# Side-chain requirements of a minibinder against a ribonuclease P protein

The starting design is a 94-residue minibinder modelled against the protein component of ribonuclease P from Propionibacteriaceae. All structures and binding effects described here come from computation rather than measurement.

Target sequence: MHVRRPDTQNPPEATRVGFVVSKKVGNAVTRNRVKRRLRHIVATLEAPFPTDVVVRALPSAAVAGPELRDDVAGAWRRAFSKAA

Starting design: QFLIFIIILDESKNAIYILFDEEVIEIESDKPFSEFSKEDYKKILKKGVKRYKELRAKGGKEAKEYNEQIDEFEKDIDEDFDVEFEFLGEEEEQ

Backbone model:
């Protein structure tokens, strides 16, 4: 079931995340895989307040190994620490 | 090493926070993000790149790899920037 998005003129009630993967990362299959990796990592994180977040991957993210999780988690925490 | 960009759209403060590597750049907005066009979003992101470059230059930190990655990001801003938001923690059962 596809419900109405919170972006319909109302402020967000909970944190929303958008994932953007540059076309330079690769073909559609590769970009989709990177997007899913990022989604999985971000799903394990918590936002301290409701807001919209965009996570944008650079080409290096396509070839990143296990370090991607720690780098994303660290970046996420740093960004929210400053925004708080 | 690893470079992703995290952009926080803080509606309560009408501010955008952009993480570039270890620096977070704050840019204030004078209108709600629900009223942002794609051009408004691109304009703010480019302003963030400019401020990051200025901050880095004042700090005397120059790296060829950083410059290339930031230039890549700046070029990507001009592409069609389509973002579909999903709620945090709402995931498929897989």
């Amino acid at each position: 079931m596809h419900v109405r998005r919170p972006d319909t003129q109302n402020p967000p009630e909970a944190t929303r995340v958008g994932f953007v993967v540059s076309k330079k990362v690769g073909n559609a299959v590769t970009r989709n895989r990177v997007k899913r990796r990022l989604r999985h990592i971000v799903a394990t994180l918590e936002a301290p307040f409701p807001t919209d977040v965009v996570v944008r991957a650079l080409p290096s993210a396509a070839v990143a190994g296990p370090e991607l999780r720690d780098d994303v988690a660290g970046a996420w925490r740093r960004a929210f620490s400053k925004a708080a | 090493q690893f470079l992703i960009f995290i952009i926080i759209l803080d509606e309560s403060k009408n501010a955008i926070y952009i993480l570039f590597d270890e620096e977070v750049i704050e840019i204030e907005s004078d209108k709600p993000f629900s009223e942002f066009s794609k051009e408004d979003y691109k304009k703010i992101l480019k302003k963030g790149v400019k401020r990051y470059k200025e901050l880095r230059a004042k700090g005397g930190k120059e790296a060829k790899e950083y410059n290339e990655q930031i230039d890549e990001f700046e070029k990507d801003i001009d592409e069609d920037f389509d973002v579909e938001f999903e709620f945090l923690g709402e995931e498929e059962e897989q």

The binder's first strand pairs with a target strand, with backbone hydrogen bonds from F5, I7 and L9 to target R56, V54 and D52. The intervening I4, I6 and I8 reach the target helix bearing V72, W76 and F80. Nearby, E72 and D76 of the binder's second helix form salt bridges with target K24 and R56, while binder residues 83 to 88 run along target residues 14 to 20.

Each round makes one replacement in the reference, the best design so far.

## 1. L88E

Binder L88, in the C-terminal loop, shares a backbone hydrogen bond with target T15 and nestles among V17, V42, E46, A47 and W76. Glutamate here is predicted to diminish binding, and leucine stays. E88 only grazes the site and loses the hydrogen bond, probably because a carboxylate is costly to bury among mostly nonpolar groups.

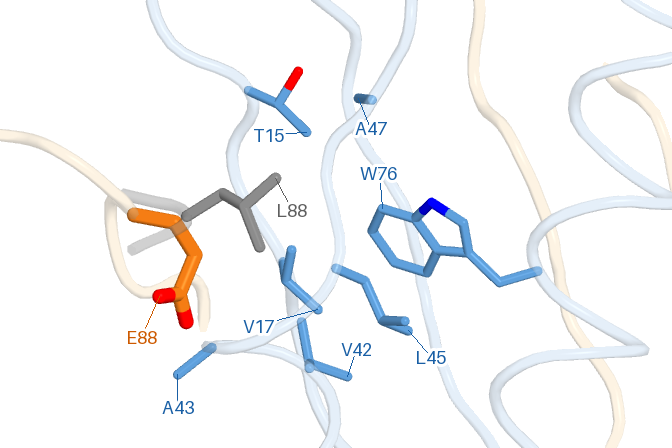
L88E near target V17, V42 and W76, with the old side chain gray, the new one orange and target residues blue. In every panel, a dashed line is a polar contact in that particular model; the text goes by what most predictions agree on, which may be fewer bonds.

## 2. L3F

Binder L3, just before the first strand, brushes target L58 and S60. With phenylalanine the modelled interface improves, and this design becomes the reference. F3 forms a backbone hydrogen bond with target L58 and lies against S60, A61, A64, E67, L68 and D71. The larger ring appears to cover surface that leucine left open, helping to extend the strand pairing.

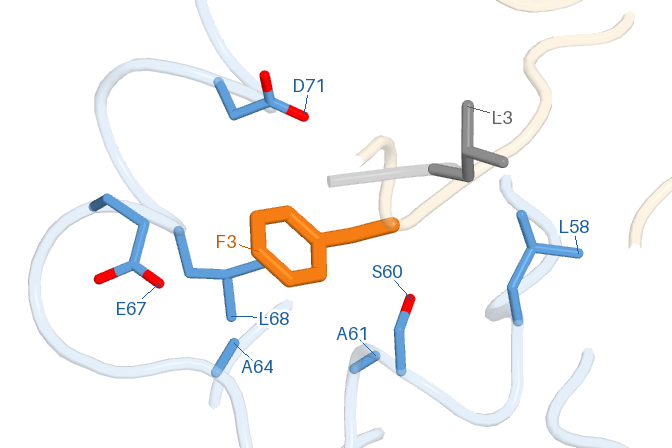
L3F with target L58, S60, A64, L68 and D71.

## 3. F87H

Binder loop residue F87 rests on target A14 and R16. Histidine leaves predicted binding about the same, so the reference keeps phenylalanine. H87 retains only the contact with R16, suggesting that a flat ring beside this arginine does most of the position's work.

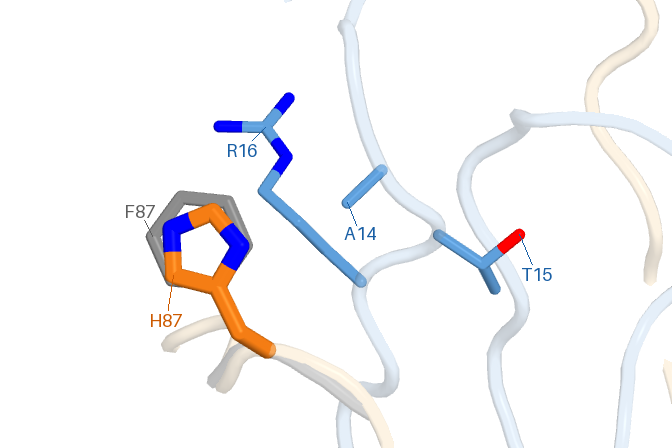
F87H beside target A14, T15 and R16.

## 4. F5M

In the reference, F5 of the binder's first strand pairs with the backbone of target R56 and leans on L58. Methionine is predicted to stabilize the complex and is carried forward. M5 preserves both interactions and also lies against R56. Its flexible, unbranched chain may fit alongside the arginine more easily than a rigid ring.

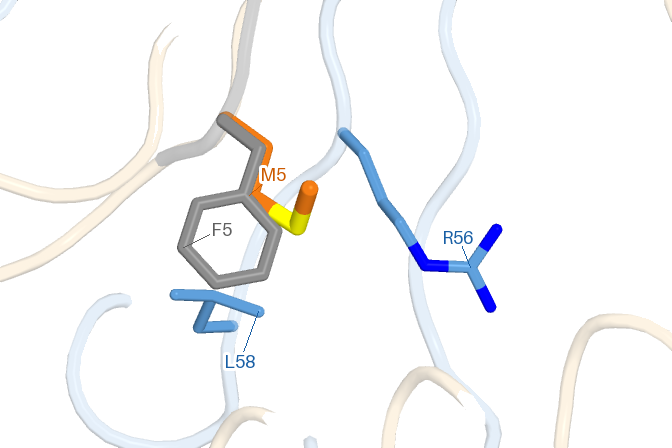
F5M with target R56 and L58.

## 5. E11Y

Binder E11, in the loop after the first strand, has no persistent contact with the target. Predicted binding is much stronger with tyrosine, which enters the reference. Y11 hydrogen-bonds to target R5 and D52 and sits against N10, P11 and P12. The gain plausibly combines ring packing on prolines, new polar bonds and removal of a negative charge near D52.

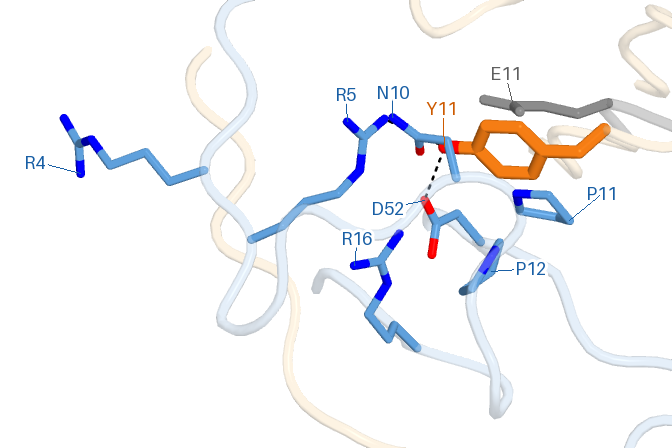
E11Y among target R5, N10, P11, P12 and D52.

## 6. Y41R

Y41, on the binder's first helix, contacts target M1 and V3 and hydrogen-bonds to R5. The arginine variant is inferior by the score and is set aside. R41 finds no lasting partner, and binder Y11 loses its hold on target R5, N10 and P11. A positive charge may be unwelcome beside the target's arginine-bearing N-terminus.

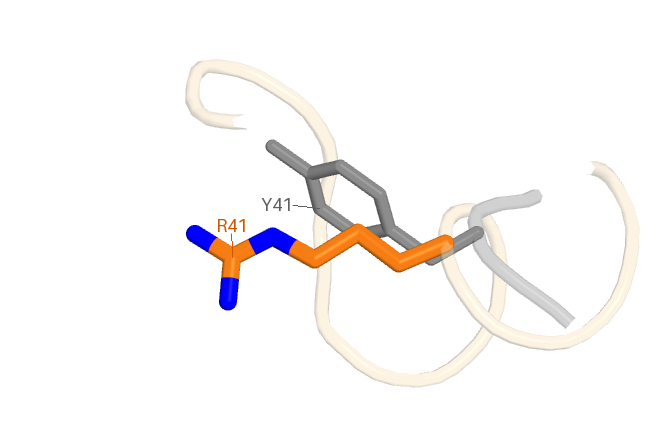
Y41R, with the old binder laid onto the new pose and no target residue near enough to draw.

## 7. E86D

Binder loop residue E86 pairs with the backbone of target V17, touches F19 and forms a salt bridge with R39. Shortening it to aspartate is predicted to destabilize the complex, so glutamate remains. D86 merely skims V17 and F19, without the salt bridge or backbone bond. Since the charge is unchanged, reach is the likely requirement.

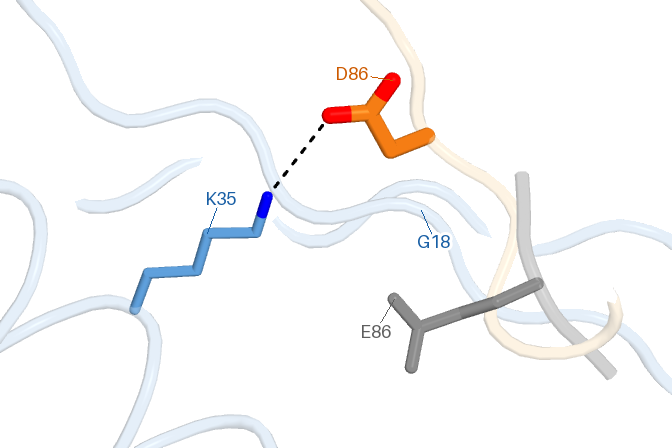
E86D near target G18 and K35, with the old binder superimposed on the new pose.

## 8. E79D

E79, on the binder's second helix, forms a salt bridge with target K23. Aspartate is about level by the score, and the reference stands. D79 makes only glancing contact with the lysine, so this particular bridge seems dispensable, at least while the position stays acidic.

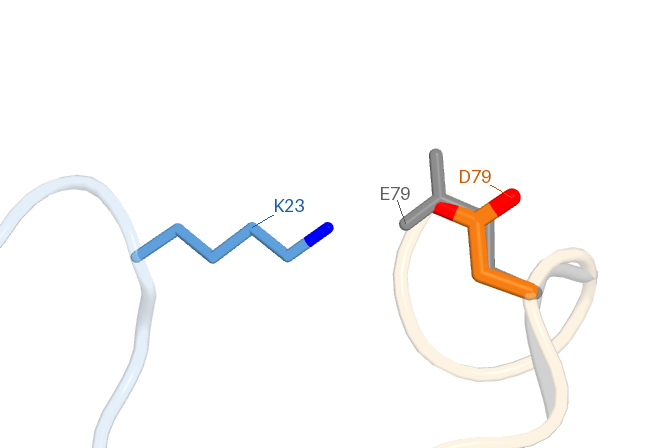
E79D beside target K23.

## 9. Y41I

Isoleucine now replaces binder Y41, the partner of target M1, V3 and R5. The modelled interface deteriorates, and tyrosine is retained. I41 holds no stable contact, and the bond from binder Y11 to target R5 disappears. Charge alone therefore cannot explain both results at this position; tyrosine's ring and hydroxyl probably suit the site in a way neither substitute does.

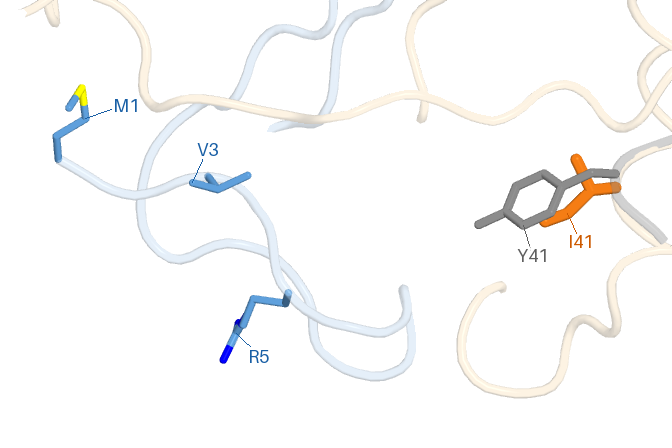
Y41I with target M1, V3 and R5.

## 10. L88W

Binder L88, seated against target T15, V17, V42, E46 and W76, is enlarged to tryptophan. Predicted binding is weaker, and the replacement is dropped. W88 keeps the backbone bond to T15 and its contacts with V17 and V42, but leaves E46 and W76 for F19 and A43. The indole may be too bulky to sit where leucine does.

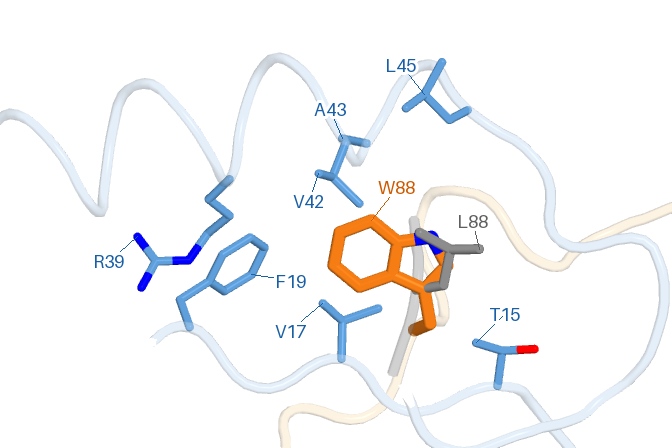
L88W among target T15, V17, F19, V42 and A43.

## 11. D10R

D10 ends the binder's first strand and touches target F49. Reversing its charge with arginine is predicted to diminish binding, leaving the reference unchanged. R10 still meets F49 and adds a hydrogen bond to the backbone of target A83, so its own contacts do not explain the result. The cost may fall on neighbouring binder Y11, which loses contact with target R5 and N10.

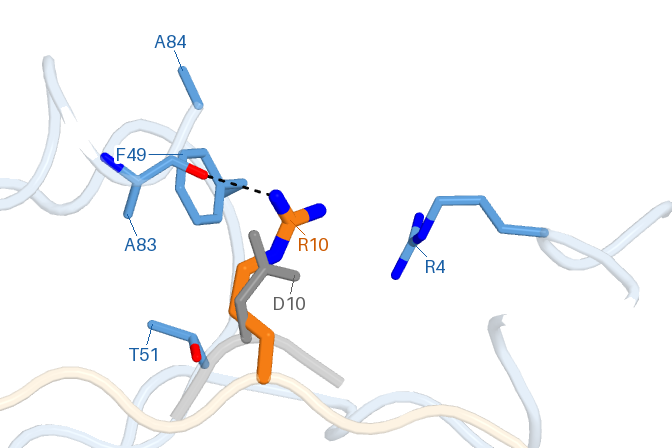
D10R with target R4, F49 and A83.

## 12. L88Y

Tyrosine takes the place of binder L88, which bonds to the backbone of target T15 and fits against V17, V42 and W76. This design is inferior by the score and is discarded. Y88 settles only against target A43, without the backbone bond. Taken with glutamate and tryptophan, it points to a site suited to a medium-sized aliphatic group.

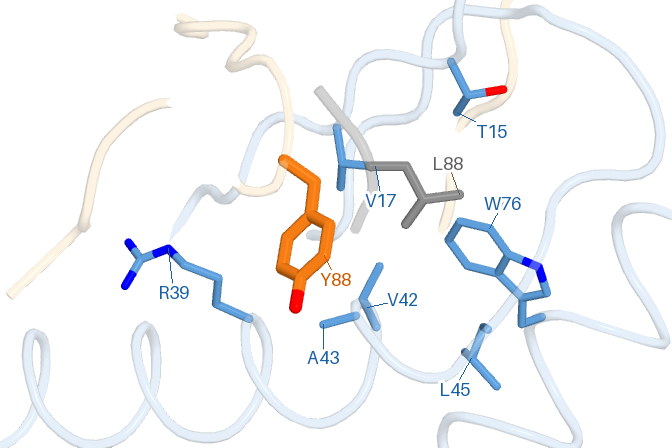
L88Y near target T15, V42, A43 and W76.

## 13. I6V

I6, in the middle of the binder's first strand, presses against target A75 and W76. Valine is predicted to destabilize the complex severely, so isoleucine stays. V6 loses that packing and only brushes target V53 and V54, while binder F3 parts from target A64 and E67. Removing one carbon apparently leaves the side chain short of the helix and loosens packing further along the chain.

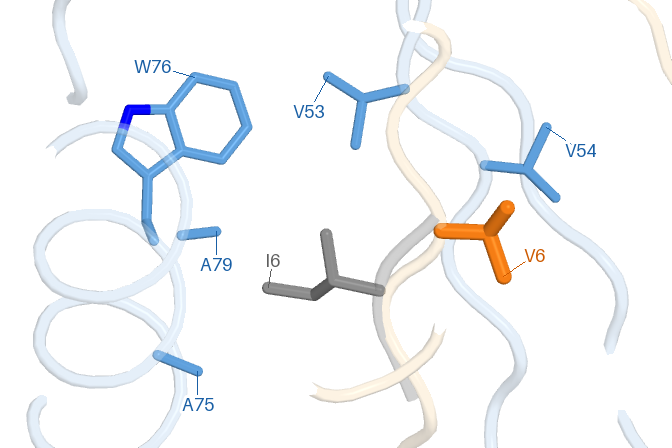
I6V with target V53, V54, A75 and W76.

## 14. F81Y

Binder loop residue F81 lies against target M1 and V20 and pairs with the backbone of H2. Adding a hydroxyl to make tyrosine weakens predicted binding, and the reference is kept. Y81 trades those contacts for a backbone hydrogen bond to target R5, and binder I7 and L9 lose packing on target V54 and D52. The polar tip may fit poorly in a nonpolar spot, forcing a rearrangement.

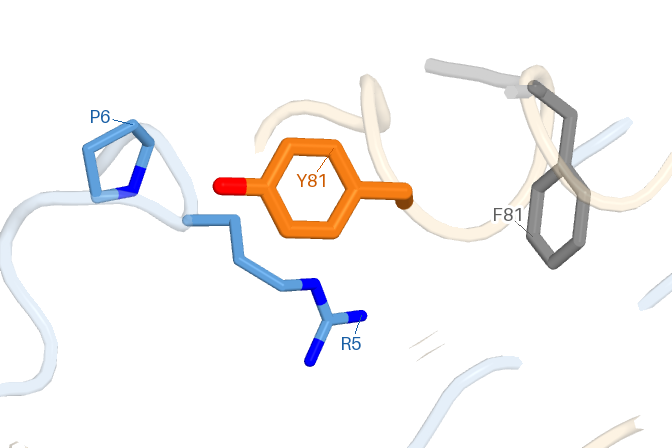
F81Y near target R5 and P6, with the old binder overlaid on the new pose.

## 15. M5L

Binder M5 lies along target R56 and hydrogen-bonds to its backbone. With leucine the modelled interface deteriorates sharply, and methionine is retained. L5 keeps the backbone bond but rests on target L58 instead, as phenylalanine did just before round 4. An unbranched chain against R56 thus seems preferred, although the contacts hardly account for so large an effect.

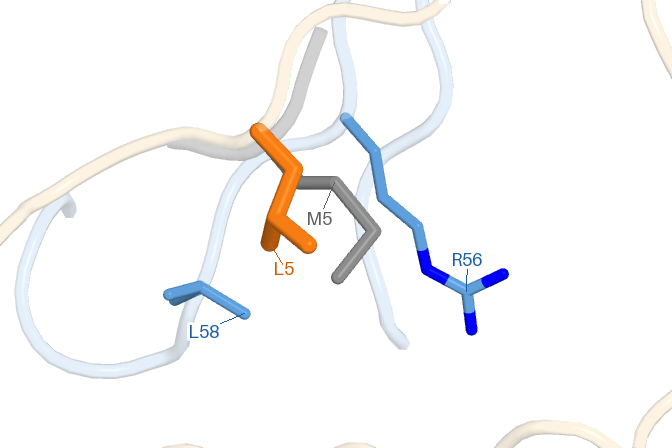
M5L beside target R56 and L58.

## 16. E79A

Binder E79, the salt-bridge partner of target K23, is trimmed to alanine. The replacement is predicted to diminish binding and is not adopted. Alanine makes no sustained contact, and binder V83 and F85 lose their backbone bonds to target R4. Because aspartate was tolerated, a negative charge near K23 may matter more than a precisely formed bridge.

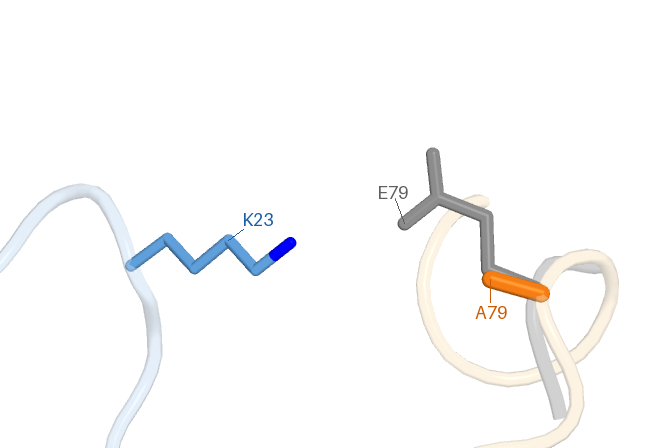
E79A with target K23.

## 17. E92L

Binder E92, near the C-terminus, makes only marginal contact with target R39. Predicted binding is essentially unchanged by leucine, and the reference keeps glutamate. L92 grazes the same arginine, so the position is probably too peripheral for its chemistry to count.

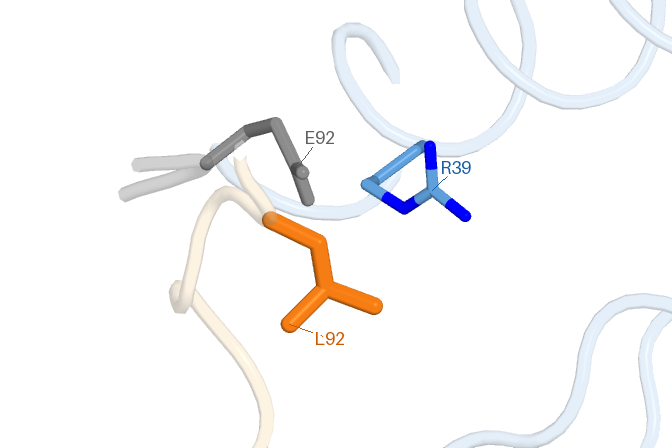
E92L near target R39.

## 18. I4A

I4, at the start of the binder's first strand, fills the space among target L38, V55, V72 and A75. Alanine is predicted to destabilize the complex, and isoleucine remains. A4 touches target V55, V72 and their neighbours only lightly, presumably leaving a hydrophobic hollow unfilled.

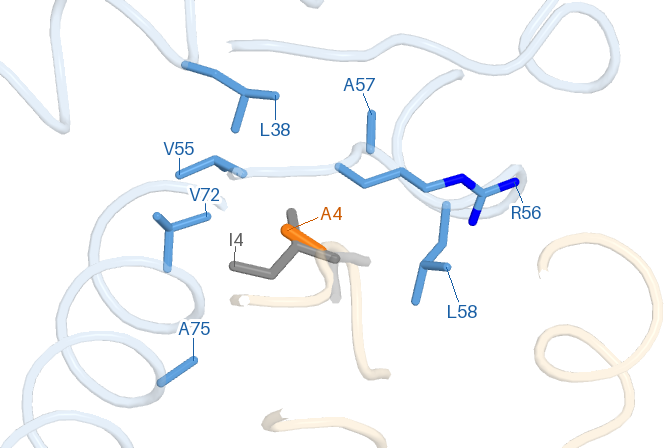
I4A among target L38, V55, V72 and A75.

## The resulting design and the target's preferences

The best design is the reference established in round 5, carrying L3F, F5M and E11Y. It is far superior to the start by the score, and its interface is predicted with confidence.

Final design: QFFIMIIILDYSKNAIYILFDEEVIEIESDKPFSEFSKEDYKKILKKGVKRYKELRAKGGKEAKEYNEQIDEFEKDIDEDFDVEFEFLGEEEEQ

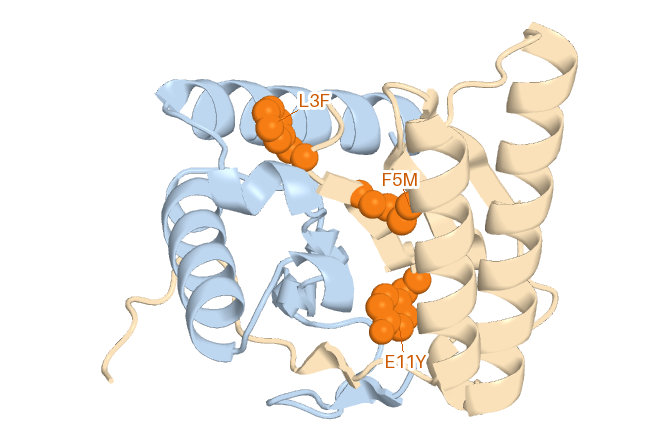
The final complex, with the target pale blue, the binder pale orange and side chains that differ from the start as orange spheres.

The predictions favor a binder that pairs a strand with target residues 52 to 58 and fills the space toward the adjacent helix, with isoleucine rather than anything smaller tested at binder positions 4 and 6. They favor methionine at position 5, against target R56, and an aromatic residue at each end of the strand: phenylalanine at 3 for packing, and tyrosine at 11 for both packing and hydrogen bonds.

Elsewhere, the models prefer binder Y41 and F81 against the target's N-terminus, an acid at 79 near target K23, glutamate's full reach at 86 toward target R39, and leucine at 88 beside target V17, V42 and W76. Binder positions 87 and 92 each tolerate the one alternative tried. The predictions argue against arginine at 10 or 41, isoleucine at 41, alanine at 79, and acidic or bulky aromatic residues at 88. They also counsel caution with seemingly conservative replacements, since I6V, M5L, F81Y and E86D all weaken modelled binding.